Designing a small binder for a DUF2147 protein from Phenylobacterium

How can a small protein grip a surface that mixes exposed backbone, oily side chains and charges? That is the problem posed by this DUF2147 domain-containing protein from Phenylobacterium, where a strand edge lies beside aromatic residues and a loop. Polar groups that give up water need new partners, and nonpolar groups need a matching shape. All structures and binding effects here are computed estimates, untested by experiment.

Target sequence: MGPLILAAGLALTLQGISAPDYEGIARDSLGAWSFTSGKIEGKGSVKTTSVGTLFDTPTPFNGNPTPVAWATHTVVFDCQAKTATFLSGANYAVGGALINAAQPAPAAPWTDYTSGFRAVAAEVCAMPQP

Starting binder: LSDLPPAEIEEVLVFAAFNVRDPDGSGERERAYLYFIRVPRDVSDEEIERAVRQNLSQVRGVDPEAAEIRILRR

This is the structural model for those sequences.
């Protein structure tokens, strides 16, 4: 008797998906998607959230000679000054293996960054706060 | 959540890219989602894709069957 084999797989996977974890806002001309979690903290015009970059083709990024497929950062956006400060983060290889922690970067104007990241900054700054 | 022991749960990273129609019909905008999904190891890629398309079907202005879905990590 094999009494327990028929009910398992379908119910488990579908019950876990309610919303995406990251929303991709724009793709740049270099083939990278820029994402935000949309979970915003902060006061007034200063907003902190998680952002991500997904490369169509893994590429050197954030000083890594090992190609990065997906990278995340916690970023502080100053929506009035239009600057971004990169705090913590991580770089991941193809298949999801952690390469290293991403280096923080001091506040810099949005114009120092890609069109995809600038689109994320605009979207984050337009989002309502909790 | 599970009728079976969840002894071998994996976290699957799934990318979906799609177009979102503007509400006034003036155009479309390209968007993407990333999902981190905890599933039993024996769940098929086809089941995961179907669940993602079902989630996308709830998004206004998106044709879930036109979405490009890729499983980035299993």
């Amino acid at each position: 008797m094999g009494p327990l084999i028929l009910a398992a797989g379908l119910a488990l996977t579908l019950q876990g998906i309610s919303a995406p974890d990251y929303e991709g806002i724009a793709r740049d001309s270099l083939g990278a998607w820029s994402f935000t979690s949309g979970k915003i903290e902060g006061k007034g015009s200063v907003k902190t959230t998680s952002v991500g970059t997904l490369f169509d083709t893994p590429t050197p990024f954030n000083g890594n000679p090992t190609p990065v497929a997906w990278a995340t950062h916690t970023v502080v956006f100053d929506c009035q000054a239009k600057t971004a400060t990169f705090l913590s983060g991580a770089n991941y290889a193809v298949g999801g293996a952690l390469i290293n922690a991403a280096q923080p970067a001091p506040a810099a104007p949005w114009t120092d960054y890609t069109s995809g990241f600038r689109a994320v900054a605009a979207e984050v700054c337009a989002m309502p706060q909790p | 959540l599970s009728d079976l022991p969840p002894a071998e749960i994996e976290e699957v990273l799934v990318f979906a890219a799609f177009n979102v129609r503007d509400p006034d019909g003036s155009g479309e905008r390209e968007r993407a989602y990333l999902y981190f999904i905890r599933v039993p190891r024996d769940v098929s890629d086809e089941e995961i894709e179907r669940a993602v398309r079902q989630n996308l079907s709830q998004v206004r202005g998106v044709d879930p069957e036109a979405a490009e879905i890729r499983i980035l990590r299993r």

The binder begins with its second strand paired against target residues 21 to 25, while its first and third strands and a helix touch the surroundings. Every change is made to the binder, and each variant is compared with the current lead, the best design up to that point.

What does Ala32Tyr + Phe36Arg do to the pairing strand? Ala32 shares a backbone hydrogen bond with target Gly24 and rests against target Trp33 and Phe35. Phe36 contacts target Asp21 and Tyr22. Result: predicted affinity is much lower, and no reliable binding position emerges. Crowding at 32 or lost aromatic packing at 36 could be responsible, but this pair cannot separate them.

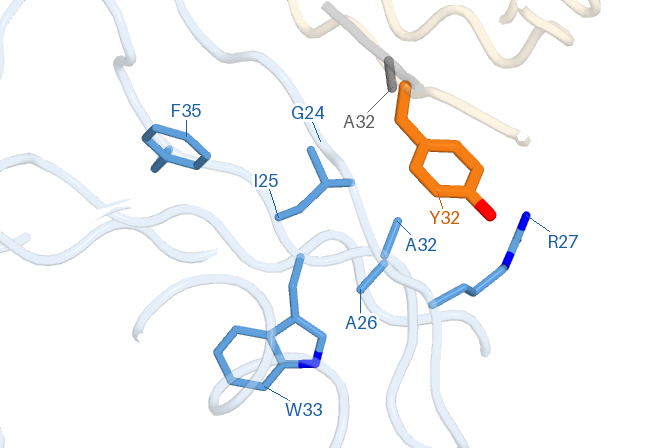
Ala32Tyr near target Gly24, Trp33 and Phe35, with the old side chain gray, the new one orange and target residues blue. Only one of the repeated predictions is pictured each time, with dashes for its possible hydrogen bonds; the discussion ignores those that don't recur across predictions.

How does Leu72Arg fare, on the third strand, where the leucine lies against target Leu54? Result: the modelled interface improves, and this becomes the current lead. Arg72 makes no lasting contact, but binder Glu30 gains a salt bridge, a pairing of opposite charges, with target Arg27. The benefit may be indirect, since the contacts at 72 do not explain it.

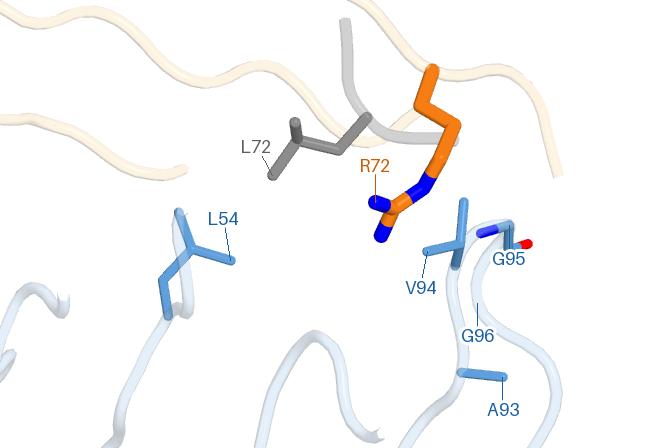
Leu72Arg beside target Leu54 and residues 93 to 96.

What about Phe15Met + Ala51Trp? Phe15, on the first strand, touches target Trp33, Phe35 and Leu54, while Ala51, on the helix, touches target Leu14. Result: the variant is a better predicted binder, and both changes are carried forward. The binder shifts, and Met15 retains Trp33 and Leu54. Trp51 lies against target Leu14 and Ser18 and hydrogen bonds to the loop backbone around Thr13, Leu14 and Gly16. Binder Tyr35 also gains a hydrogen bond to the backbone of target Ser18. A fuller grip on the loop is a plausible reason, though neither change is tested alone.

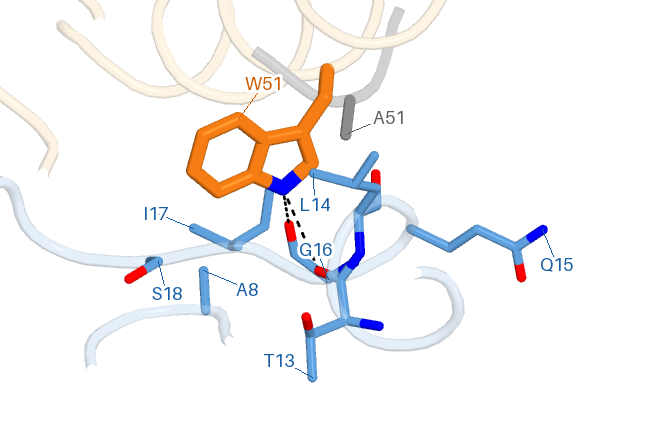
Ala51Trp beside target residues 13 to 18.

Does Arg38Leu matter, given that this second-strand arginine has no regular partner on the target? Result: the change is predicted to be neutral, and Arg38 stays. The leucine reaches target Ala7 and Ala11, but binder Met15 and Leu34 let go of target Leu54. Gains and losses may simply cancel.

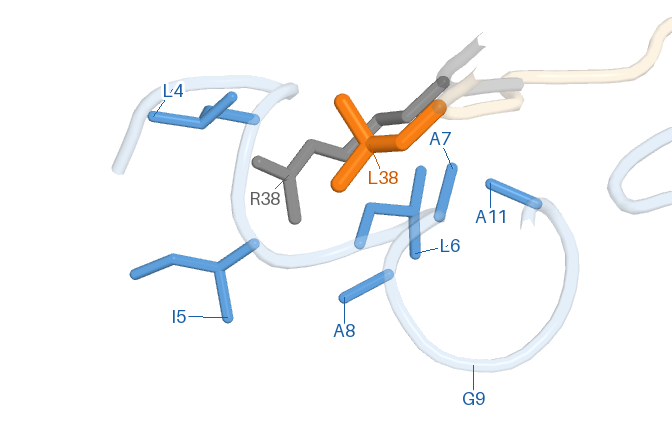
Arg38Leu near target residues including Ala7 and Ala11.

What follows from Glu11Val, at a first-strand position that also lacks a stable target contact? Result: it is predicted to be strongly deleterious, leaving no dependable model of the complex. The contacts offer no explanation, though the glutamate might support the binder's own fold or charge balance.

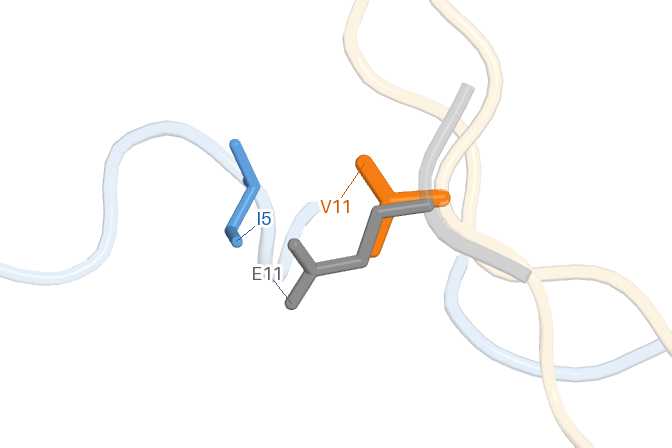
Glu11Val laid onto the earlier design's pose, near target Ile5.

How does the helix take Asn55Trp? Asn55 sits against target Ile17 and hydrogen bonds to the backbone of target Ser18. Result: the modelled interface deteriorates sharply, and the binder's placement becomes uncertain. A compact amide can serve a backbone group at close range, whereas a large ring probably cannot fit there or make the same bond.

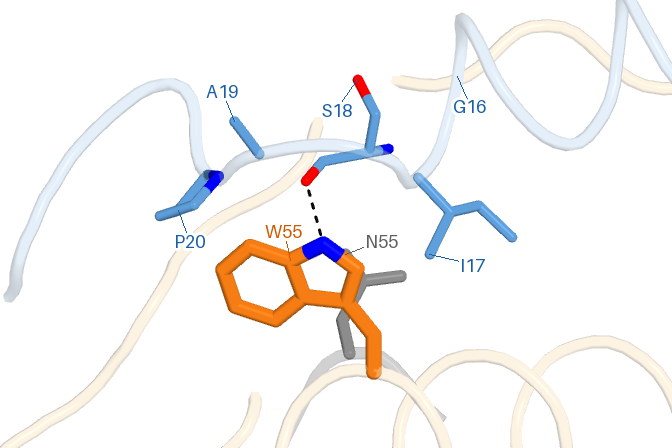
Asn55Trp beside target residues 16 to 20.

What happens with Trp51Ala + Arg72Phe? Trp51 holds the target loop, and in the current lead Arg72 hydrogen bonds to the backbone of target Phe55 and Asp56. Result: the variant is a far poorer predicted binder. The binder moves, Ala51 touches only target Leu14, and Phe72 finds no consistent partner. The Glu30 salt bridge and the Tyr35 hydrogen bond also disappear. This fits a useful role for Trp51, but either change could contribute.

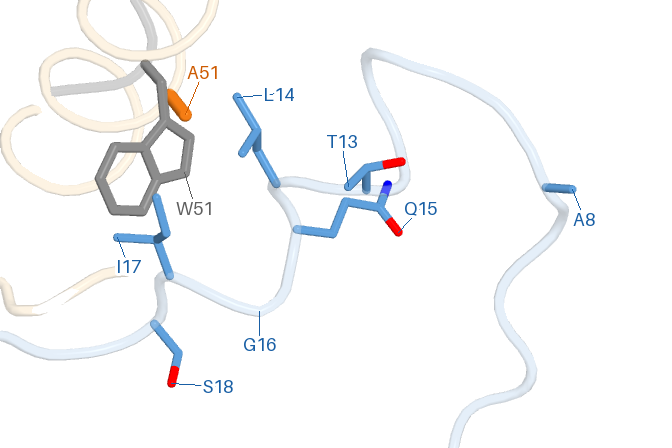
Trp51Ala beside target residues 13 to 18.

What does Val39Phe bring to the second strand, where the valine meets target Leu14? Result: predicted affinity is lower. The phenylalanine loses Leu14 and only grazes target Leu10. A larger oily group helps only if it fits, and this ring appears unable to settle where valine does.

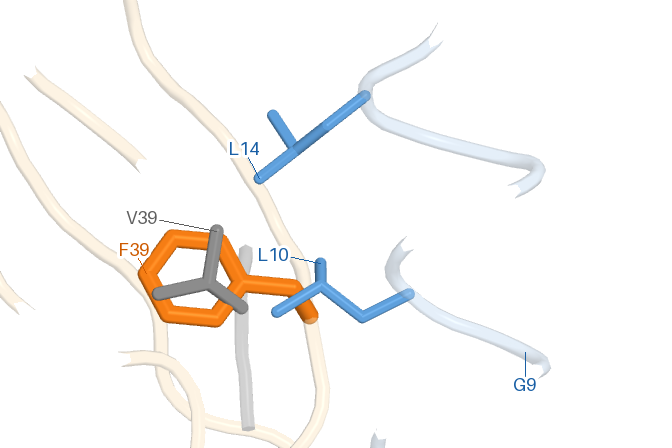
Val39Phe near target Gly9, Leu10 and Leu14.

How does the third strand respond to Arg70Glu, when the arginine forms a salt bridge with target Asp56? Result: the reversal is predicted to be very harmful. Glu70 has no persistent contact, the binder shifts, and its Glu30 and Arg31 lose their bonds to target Arg27 and Ile25. Replacing attraction with repulsion likely disturbs the wider interface.

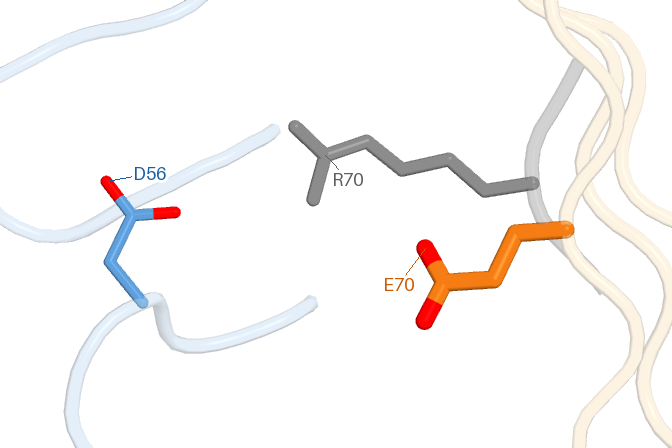
Arg70Glu and target Asp56.

Where does Leu13Val lead, with this first-strand leucine resting on target Trp70? Result: the modelled interface deteriorates. Val13 no longer touches the target reliably, suggesting that it is too short to span the gap.

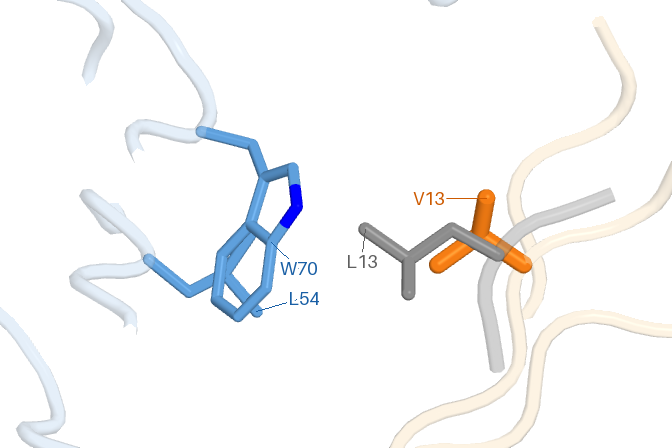
Leu13Val near target Leu54 and Trp70.

What is the effect of Glu30Gln + Arg31Gln on the pairing strand? Glu30 pairs with target Arg27 and touches target Trp33. Arg31 hydrogen bonds to the backbone of target Ile25 and pairs with target Glu123. Result: predicted affinity is far lower, with no trustworthy bound arrangement. Glutamine is polar but uncharged, so losing the salt bridges is a likely cause, although the share of each change is unknown.

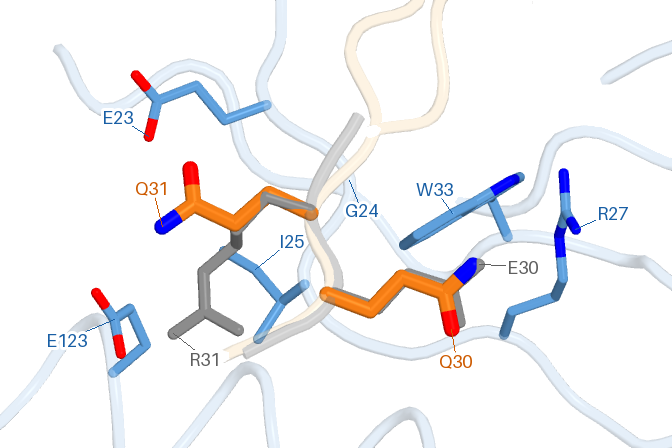
Glu30Gln + Arg31Gln laid onto the earlier design's pose, near target Ile25, Arg27, Trp33 and Glu123.

How much difference does Ala32Ser make, adding a hydroxyl to the residue that bonds with target Gly24 and touches target Trp33? Result: the change is predicted to be deleterious. The backbone bond survives, but the Trp33 contact goes, and the shifted binder loses the Glu30 salt bridge. A nonpolar methyl group probably suits this aromatic surface better than a hydroxyl does.

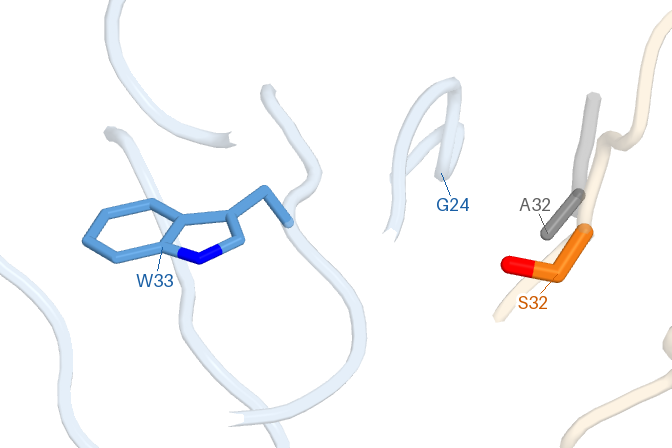
Ala32Ser beside target Gly24 and Trp33.

And Arg31Trp, which replaces the arginine that engages target Ile25 and Glu123? Result: this is a much poorer predicted binder, and the model cannot place it with confidence. Both tryptophan and glutamine remove the positive charge, so the position may need arginine's charge and its flexible reach for hydrogen bonds.

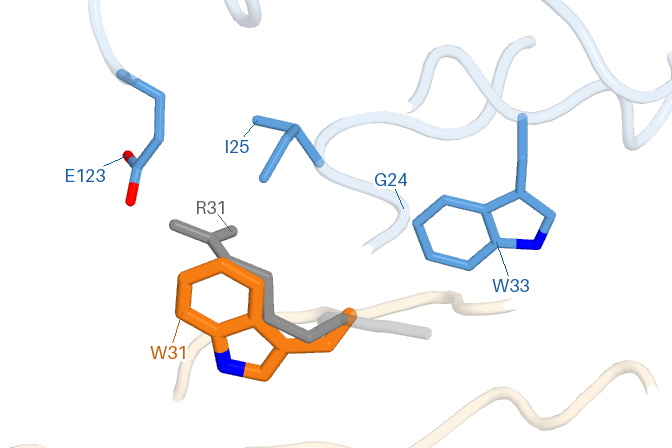
Arg31Trp laid onto the earlier design's pose, near target Gly24, Ile25, Trp33 and Glu123.

What does Leu13Arg do in place of the leucine that touches target Trp70? Result: it is predicted to be beneficial and joins the current lead. Arg13 lies against target Leu54, and binder Met15 and Ala32 regain target Phe35, while Arg72 loses its hydrogen bonds. Those surrounding differences also occur with Leu13Val, so the likelier reason is arginine's long carbon chain, which reaches the target where valine cannot.

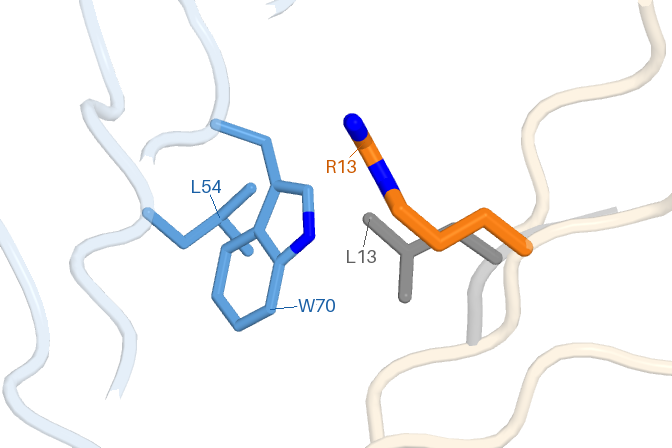
Leu13Arg near target Leu54 and Trp70.

How does Arg13Tyr + Ala32Asn compare? Arg13 touches target Leu54, and Ala32 lies against target Trp33 and Phe35 while bonding to Gly24. Result: the modelled interface deteriorates severely, and no convincing complex forms. Asn32 is suspect, because every replacement tried there is larger and more polar than alanine, but Tyr13 may also be at fault.

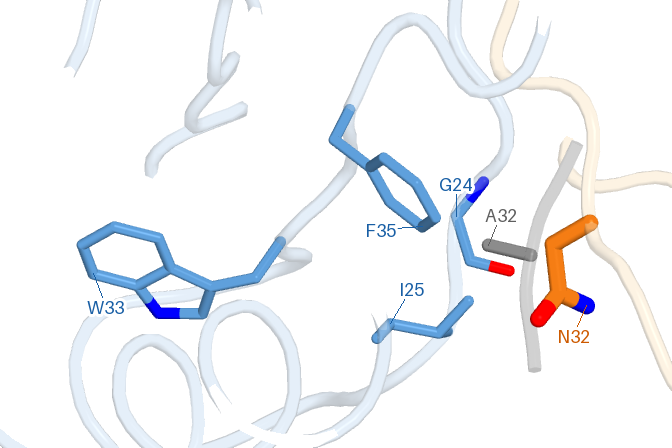
Ala32Asn near target Gly24, Ile25, Trp33 and Phe35.

What does Phe36Arg do by itself? The phenylalanine now contacts target Asp21, Tyr22 and Trp70, and its backbone hydrogen bonds to Asp21. Result: it is predicted to be highly harmful, with no well-defined binding position. The nearby aspartate apparently cannot make up for losing a ring among aromatic neighbours. This change could account for the earlier Ala32Tyr + Phe36Arg outcome, leaving the effect of Tyr32 unresolved.

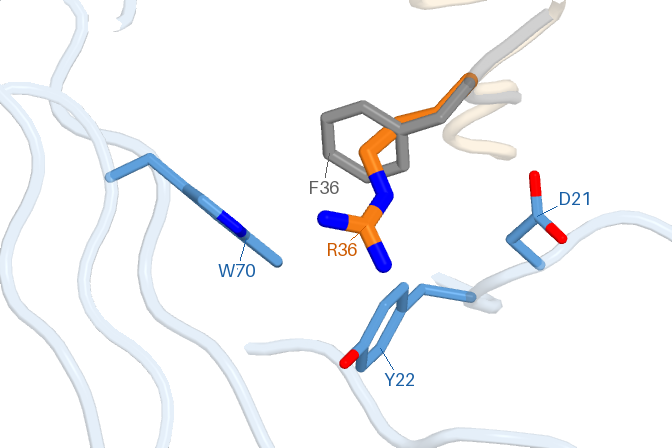
Phe36Arg laid onto the earlier design's pose, near target Asp21, Tyr22 and Trp70.

What comes of Arg72Asn, with the arginine now lacking any sustained target contact? Result: the change is predicted to be harmless but no real gain, so Arg72 stays. Asn72 just brushes target Val94, and binder Arg31 recovers its salt bridge with target Glu123. Perhaps this position simply suits a polar residue, without requiring a charge.

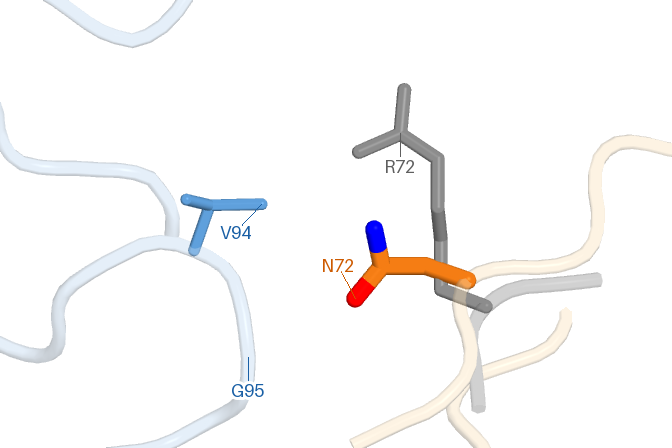
Arg72Asn near target Val94 and Gly95.

The best design overall carries Leu13Arg + Phe15Met + Ala51Trp + Leu72Arg. It is a far better predicted binder than the starting design, and its interface is modelled with confidence.

Final binder: LSDLPPAEIEEVRVMAAFNVRDPDGSGERERAYLYFIRVPRDVSDEEIERWVRQNLSQVRGVDPEAAEIRIRRR

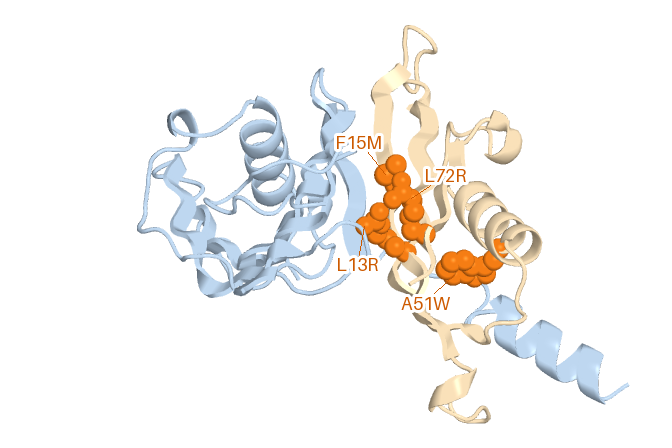
The final complex, with the target pale blue, the binder pale orange and side chains that differ from the start as orange spheres.

So what does this target want? The predictions favor a binder strand paired with target residues 21 to 25, carrying small, nonpolar Ala32 against target Trp33 and Phe35, and Leu34 and aromatic Phe36 against target Tyr22 and Trp70. Around that core they favor complementary charges, with binder Glu30 facing target Arg27 and binder Arg70 facing target Asp56, along with Arg31 bonding to the target backbone at Ile25.

At the target's loop, the models prefer compact, polar Asn55, supported by Tyr35 and probably bulky Trp51. On the first strand they favor a long side chain at 13, with Met15 covering the nonpolar patch nearby, while either arginine or asparagine serves at 72. They argue against a polar group at 32, arginine at 36, large rings at 31, 39 or 55, valine at 13 and a negative charge at 70. Even a residue without a lasting target contact, such as binder Glu11, may be costly to replace.